The binder covers a mixed surface on a DUF4440 domain-containing protein from Gammaproteobacteria: a hydrophobic patch, a neighboring helix bearing charged and polar side chains, and an exposed strand. All structures and outcomes here come from a computer model and, however plausible, have not been checked by experiment.

Target: MLEQAVYRIGANVQSNLQHAEQLLVLLQSAINQRNWSLFSSCFSEDAVLVNLFGQRLTGPAQLIDYQQQLIDRHQDRVWIYQLLHLQQLDLDTFLINAEQQWYQRGRQHKVGLSCTPLYVAKRQGEKWQICAGNML

Starting binder: MARSRRSRRSRTLTAKSVRISLRFAKRVLRIAKKEKGGKKVSDKEFIKKAREYYEKNKDEVADLEIDTEEELEDFLDFLANMALFLQK

In silico complex, binder last:
Amino acid sequence: MLEQAVYRIGANVQSNLQHAEQLLVLLQSAINQRNWSLFSSCFSEDAVLVNLFGQRLTGPAQLIDYQQQLIDRHQDRVWIYQLLHLQQLDLDTFLINAEQQWYQRGRQHKVGLSCTPLYVAKRQGEKWQICAGNML
Amino acid sequence: MARSRRSRRSRTLTAKSVRISLRFAKRVLRIAKKEKGGKKVSDKEFIKKAREYYEKNKDEVADLEIDTEEELEDFLDFLANMALFLQK
Repeated sequence: MLEQAVYRIGANVQSNLQHAEQLLVLLQSAINQRNWSLFSSCFSEDAVLVNLFGQRLTGPAQLIDYQQQLIDRHQDRVWIYQLLHLQQLDLDTFLINAEQQWYQRGRQHKVGLSCTPLYVAKRQGEKWQICAGNML
Repeated sequence: MARSRRSRRSRTLTAKSVRISLRFAKRVLRIAKKEKGGKKVSDKEFIKKAREYYEKNKDEVADLEIDTEEELEDFLDFLANMALFLQK
């Protein structure tokens, strides 16, 4: 996944690109492994995200509850993130546009629905965490 | 050949497609709950009712351009996700 994203046109191979791609890989892995500790680490404590239905989710606990309910219905899904665009807003802040897709485990075809979330990520020490976004 | 033209298009969710889907899911859920006397509707019951309603009311979601059985299954699954959160 990261290798293919690095080969995509428009991707910049500097360290900011590597950090943004790593964050998406961690998030993807957390979802696919149902690793809620890892999932929580991808978000700041005060993160605010708006879900597909326009509801505001605040903090990792609400985000975990939301994400867990979605994947509990379909334990056969594999979730995939791909980086579409990265803009550094300042030294400590990324704007990340990603494509989120899924497919059934054991099949290589996507289900046919996707969204293109927009995330704001801020640097916290040596880590980057999502602090705001729209999941649609 | 119409299917091949659409196989290249991403089925990306948009504000419009989500709005259409949410309205559709609310209607199905209302009908299903009425049939159960207001009780919570299971995932299986919702999907069954949603498919039945879709077959009779395709025009309500014509803009979603659901062309294949696989696409219909994806749509019904998405509606079931919506019903999950609508019944919380």

At the outset, the binder's fourth helix lies against target L52, F53 and the stretch from Y66 to R77, while binder loop residues 10 to 13 run beside target L113 and S114. Each design makes swaps in the incumbent, the best binder so far.

## Design 1

What happens with T12R and D43E? The predicted effect is negative. In the incumbent, loop residue T12 hydrogen-bonds to target S114, and D43, in the second helix, forms a salt bridge with target R73. Longer side chains may fit poorly, but the variant cannot be placed reliably, so its contacts are unknown.

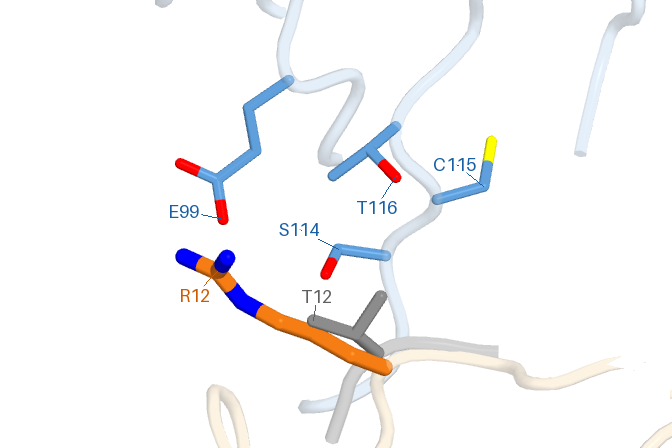
T12R is overlaid on the earlier pose near target E99, S114 and T116, with the old side chain gray, the new one orange and target residues blue. Here and below, any dashes link polar atoms that lie close in one sampled model; only those that persist from model to model count as bonds in the text.

## Design 2

How do M82H and F85P fare in the fourth helix? The calculation disfavors them. Binder M82 originally touches target F53, and F85 nestles among target F53, Y66, Q69 and L70. No dependable pose emerges afterward. Histidine is more polar and proline disrupts helices, so either might contribute.

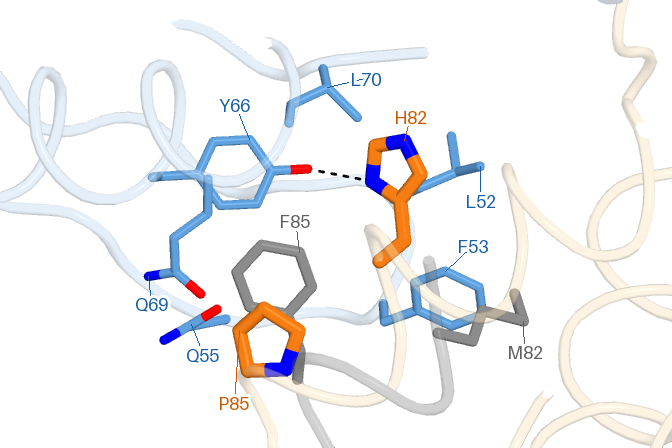
M82H and F85P are shown with target F53, Y66, Q69 and L70.

## Design 3

What about S10A with D77Y? This design is inferior by the score. Alanine lacks the hydroxyl that S10 offers target S114, and tyrosine removes the charge that pairs D77, in the fourth helix, with target R73 and R77. Those losses are plausible causes, though the new arrangement is uncertain.

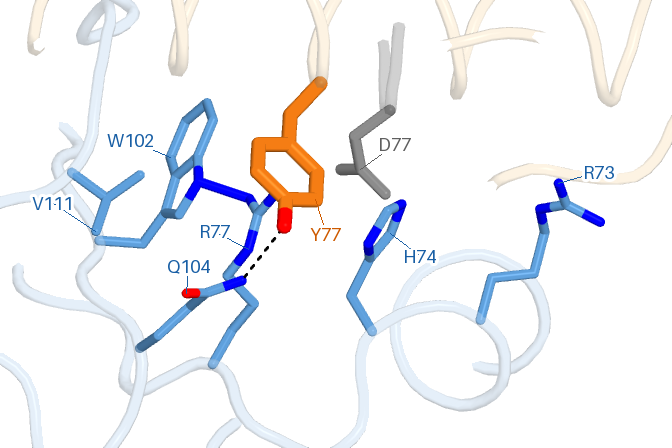
D77Y appears beside target R73, H74 and R77.

## Design 4

Where do R11M and D77S lead? Their predicted effect is negative. Binder R11 originally rests on target L113 and pairs its backbone with target S114, while serine at 77 gives up a charge facing two target arginines. Without a trustworthy pose, neither swap can be singled out.

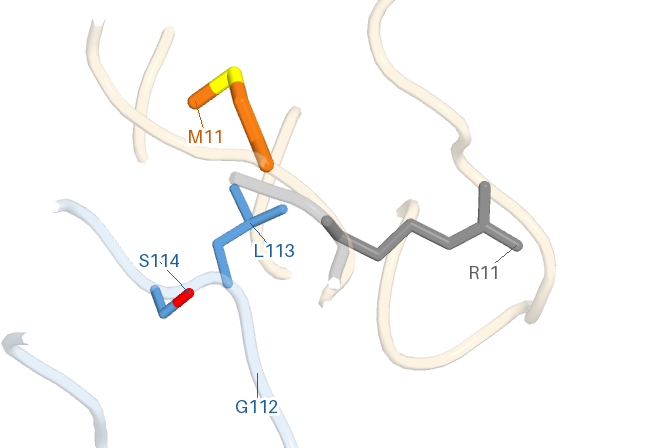
R11M is drawn with target G112, L113 and S114.

## Design 5

What comes of K44E and N81D? The design is far superior by the score and becomes the incumbent, so both swaps carry forward. Position 44, in the second helix, has no lasting target contact either way. In the fourth helix, N81 touches target L70 and R73, hydrogen-bonding to the latter. D81 still touches L70, but forms salt bridges with target R73 and R77 and a hydrogen bond with target H74.

A carboxylate suits this basic cluster and probably explains the gain, although it is not tested alone. Elsewhere, binder S10 picks up target Q101 and G112, and binder L13 reaches target W102.

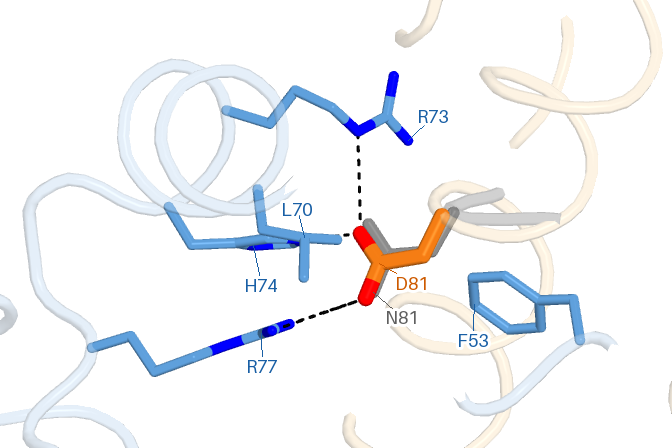
N81D sits among target L70, R73, H74 and R77.

## Design 6

How does the binder respond to R9W and A15I? The pair is disfavored by the calculation. Loop residue R9 only grazes target V111, whereas W9 lies against target L113. Position 15, in the first helix, just brushes target L136 in both forms. These contacts do not explain the decline.

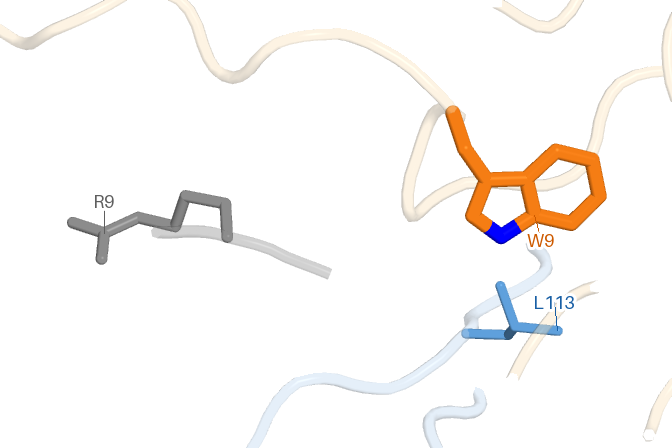
R9W is shown near target L113, with the old binder overlaid on the new pose.

## Design 7

And R9Y with T14I? The predicted effect is strongly negative. These loop positions lose their faint contacts with target V111 and L136, respectively. The binder also shifts: S10 leaves target G112 and L113, and R11 loses its backbone bond to G112. The harm may therefore be indirect, through a displaced loop.

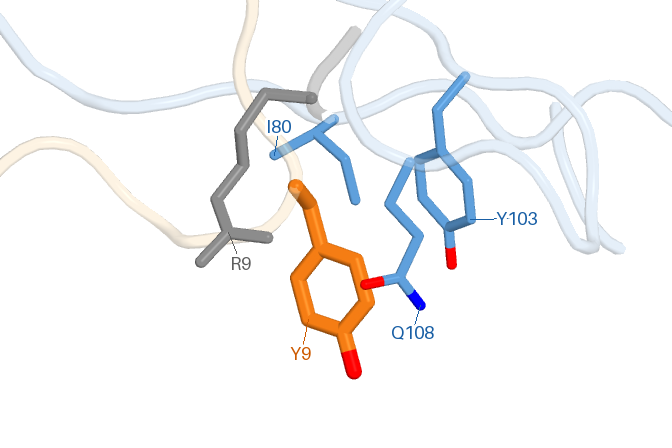
R9Y appears with target I80, Y103 and Q108, with the old binder overlaid on the new pose.

## Design 8

What do S10R and L13Y do in the same loop? They give a design far inferior by the score. S10 fits against target Q101, G112 and L113, hydrogen-bonding to Q101 and the G112 backbone, but R10 finds no stable partner. Y13 keeps the backbone bond to target S114 and the L113 contact, yet loses leucine's contact with target W102. Both replacements may be too bulky.

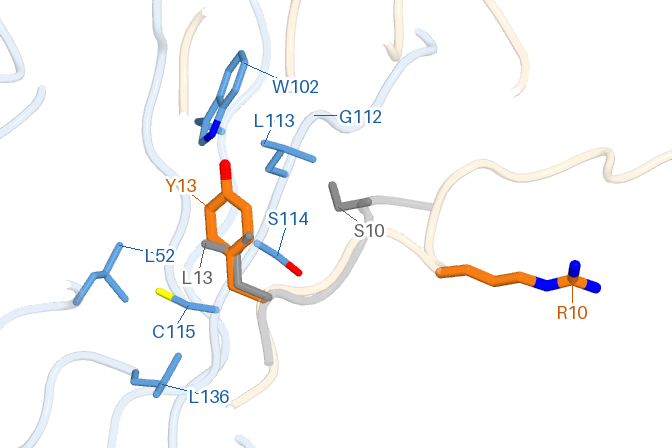
S10R and L13Y are drawn with target W102, G112, L113 and S114.

## Design 9

What if S10R comes with D43E instead? The calculation disfavors this combination. E43 preserves the packing and salt bridge with target R73. R10 hydrogen-bonds to target Q101 and gains a salt bridge with target E99, but gives up target G112 and L113. Serine's close fit may be worth more than the added charge pair.

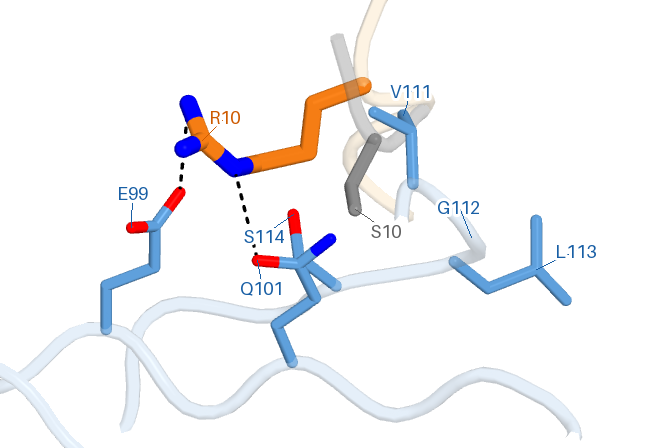
S10R is seen beside target E99, Q101, G112 and S114.

## Design 10

How do K58P and L72V compare? The design is superior by the score, and both swaps enter the new incumbent. Neither position, in the third and fourth helices respectively, makes sustained contact with the target before or after. Contacts offer no explanation, though an effect on the binder's own shape is possible.

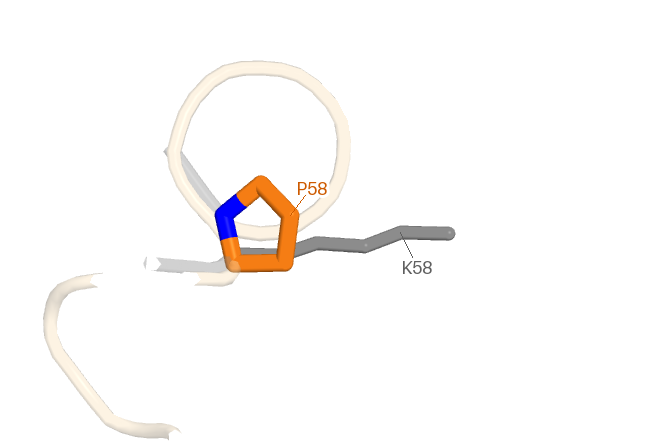
K58P is shown with no target residue near enough to draw.

## Design 11

What follows from D43Q and F85I? The calculation strongly disfavors them. Q43 still touches target R73, but a hydrogen bond replaces the salt bridge. I85 retains target F53 and Y66 while losing Q69 and L70. Binder V18 also parts from target L136, and binder E70 from target R107, so the cost may be spread across the interface.

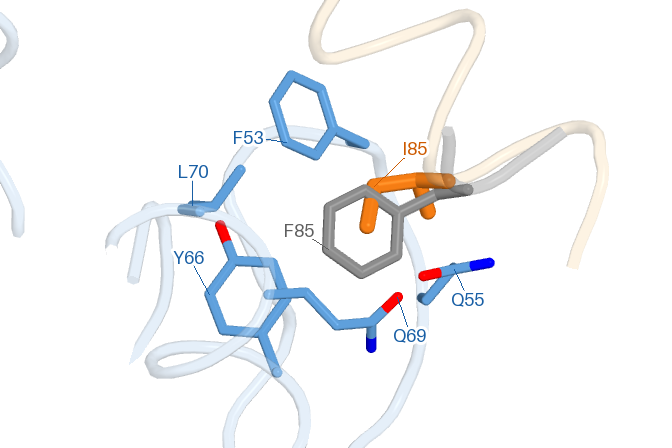
F85I faces target F53, Y66, Q69 and L70.

## Design 12

What is the result of A15I with D81W? It is far inferior by the score. I15, like alanine, scarcely reaches target L136. W81 spreads across target L52, F53, Y66, Q69, L70 and R73, but forfeits aspartate's salt bridges and its hydrogen bond to target H74. Binder S10 loses its hydrogen bonds too. Broader packing apparently cannot replace these polar interactions.

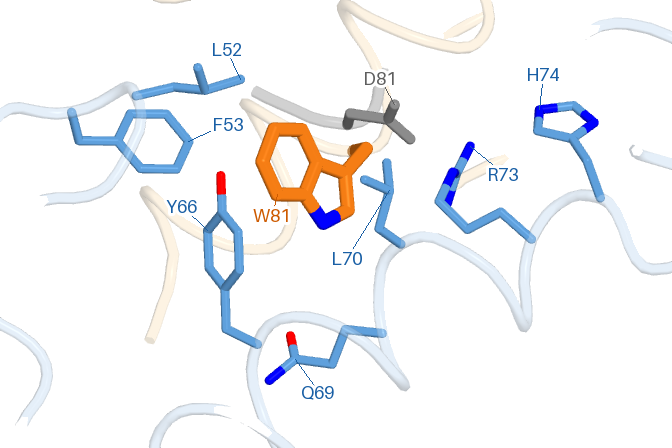
D81W is drawn among target F53, Y66, L70, R73 and H74.

## Design 13

What happens with M82A and F85A? The predicted effect is roughly neutral, and the incumbent stays. Both alanines touch target F53. Position 85 loses target Y66, Q69 and L70 but gains a backbone hydrogen bond to target Q55, while binder D81 loses its salt bridge with target R73. Binder L22 and D81 now meet target F53, which may compensate for the smaller side chains.

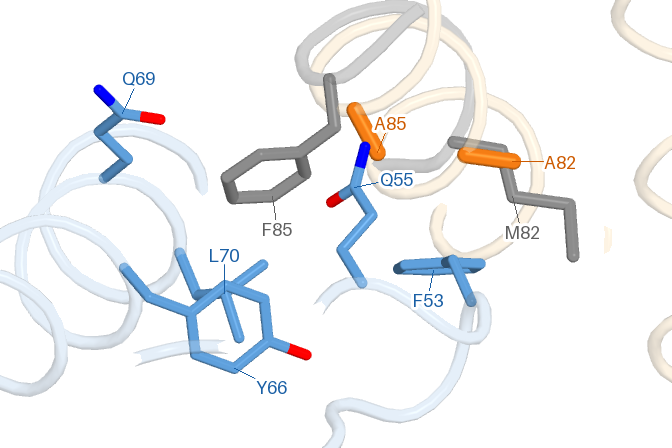
M82A and F85A appear with target F53, Q55 and Y66.

## Design 14

How about R11Y and L84A? This design is disfavored by the calculation. Y11 keeps the backbone bonds to target G112 and S114 and adds contact with target L113. In the fourth helix, L84 touches target Q69 and R73, whereas A84 reaches only R73. That loss may matter, as may the broken bonds from binder S10 to target G112 and binder E70 to target R107.

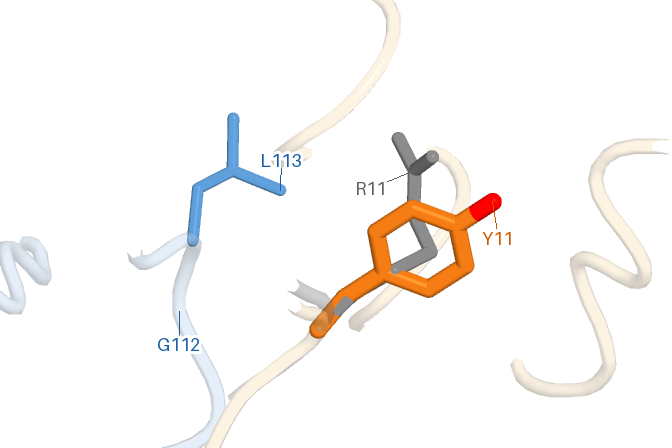
R11Y lies beside target G112 and L113.

## Design 15

Where do R11I and F85L leave the binder? The predicted effect is strongly negative. I11 preserves the backbone pairing and adds target L113. L85 holds target F53 and Y66 but not Q69 or L70. Since alanine at 85 is tolerated alongside M82A, lost packing alone is an unlikely explanation. Side-chain shape, or binder S10 loosening from target Q101 and G112, may contribute.

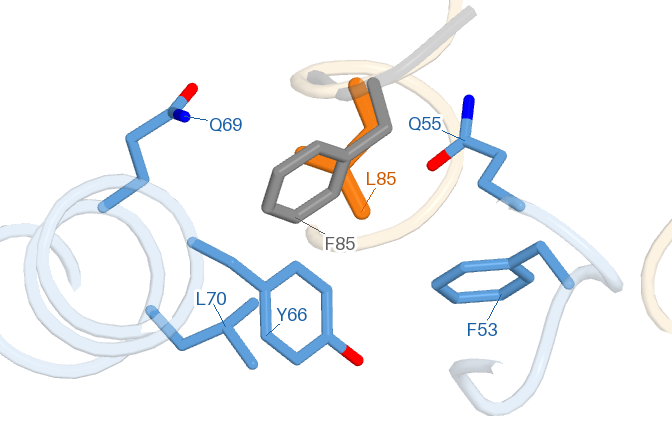
F85L is shown against target F53, Y66, Q69 and L70.

## Design 16

What do D81Q and K88L bring? The calculation disfavors them by a wide margin. Q81 keeps contact with target L70 and the hydrogen bond to target H74, but cannot form salt bridges. At the binder's end, K88 pairs with target D65 and hydrogen-bonds to target Q69, whereas L88 merely skims Q69. Lost charge pairing is the likely cause, with each swap's share unknown.

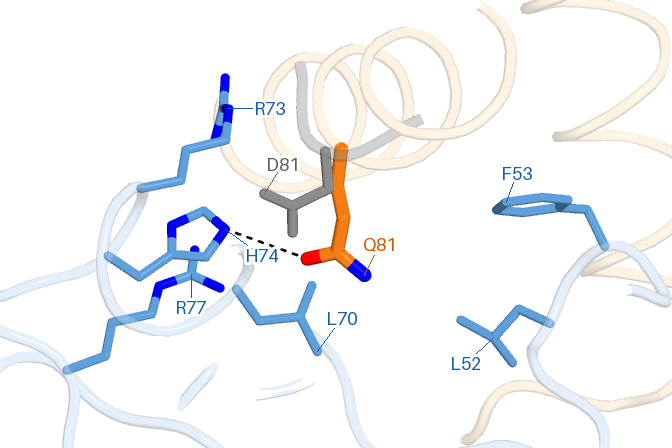
D81Q appears among target L70, R73, H74 and R77.

## Design 17

How do L13Y and L84Y turn out? The design is far inferior by the score. Y13 maintains the backbone bond to target S114 but trades target W102 for L113. Y84 stays against target R73 and exchanges packing on target Q69 for a hydrogen bond. Binder S10 also loses several contacts, suggesting that the loop is disturbed.

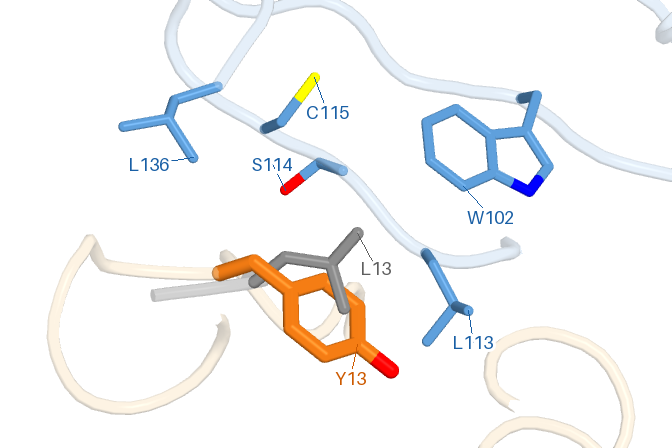
L13Y is drawn with target W102, L113 and S114.

## What the target asks of a binder

The best binder overall is design 10, which carries K44E, K58P, L72V and N81D. It is far superior to the start by the score, and its interface is predicted with confidence.

Final binder: MARSRRSRRSRTLTAKSVRISLRFAKRVLRIAKKEKGGKKVSDEEFIKKAREYYEKNPDEVADLEIDTEEEVEDFLDFLADMALFLQK

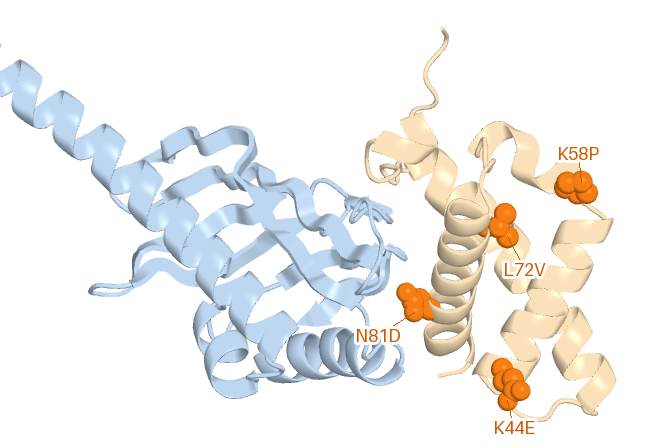
The whole final complex shows the target in pale blue and the binder in pale orange, with side chains that differ from the start as orange spheres.

The predictions favor aspartate at binder position 81, facing target R73, H74 and R77. Other charge pairs surround it: binder D43 with target R73, binder K88 with target D65, and binder E73 and D74, neither varied here, with target R107. Designs that remove the charge at 43, 81 or 88 are strongly disfavored, although each changes another position too.

Along the target strand, the calculations prefer a small hydrogen-bonding serine at binder position 10, backbone pairing through 11 and 13, and leucine at 13 against target W102. Arginine at 10, tyrosine at 13 and aromatic residues at 9 appear only in disfavored designs.

Binder F78, M82, L84 and F85 supply hydrophobic cover for target F53 and the adjoining helix. Alanines at 82 and 85 together are tolerated, while designs with isoleucine, leucine or proline at 85 fall behind. Overall, the predictions favor matching the target's charges and keeping the loop snug, and they discourage trading either for extra hydrophobic bulk.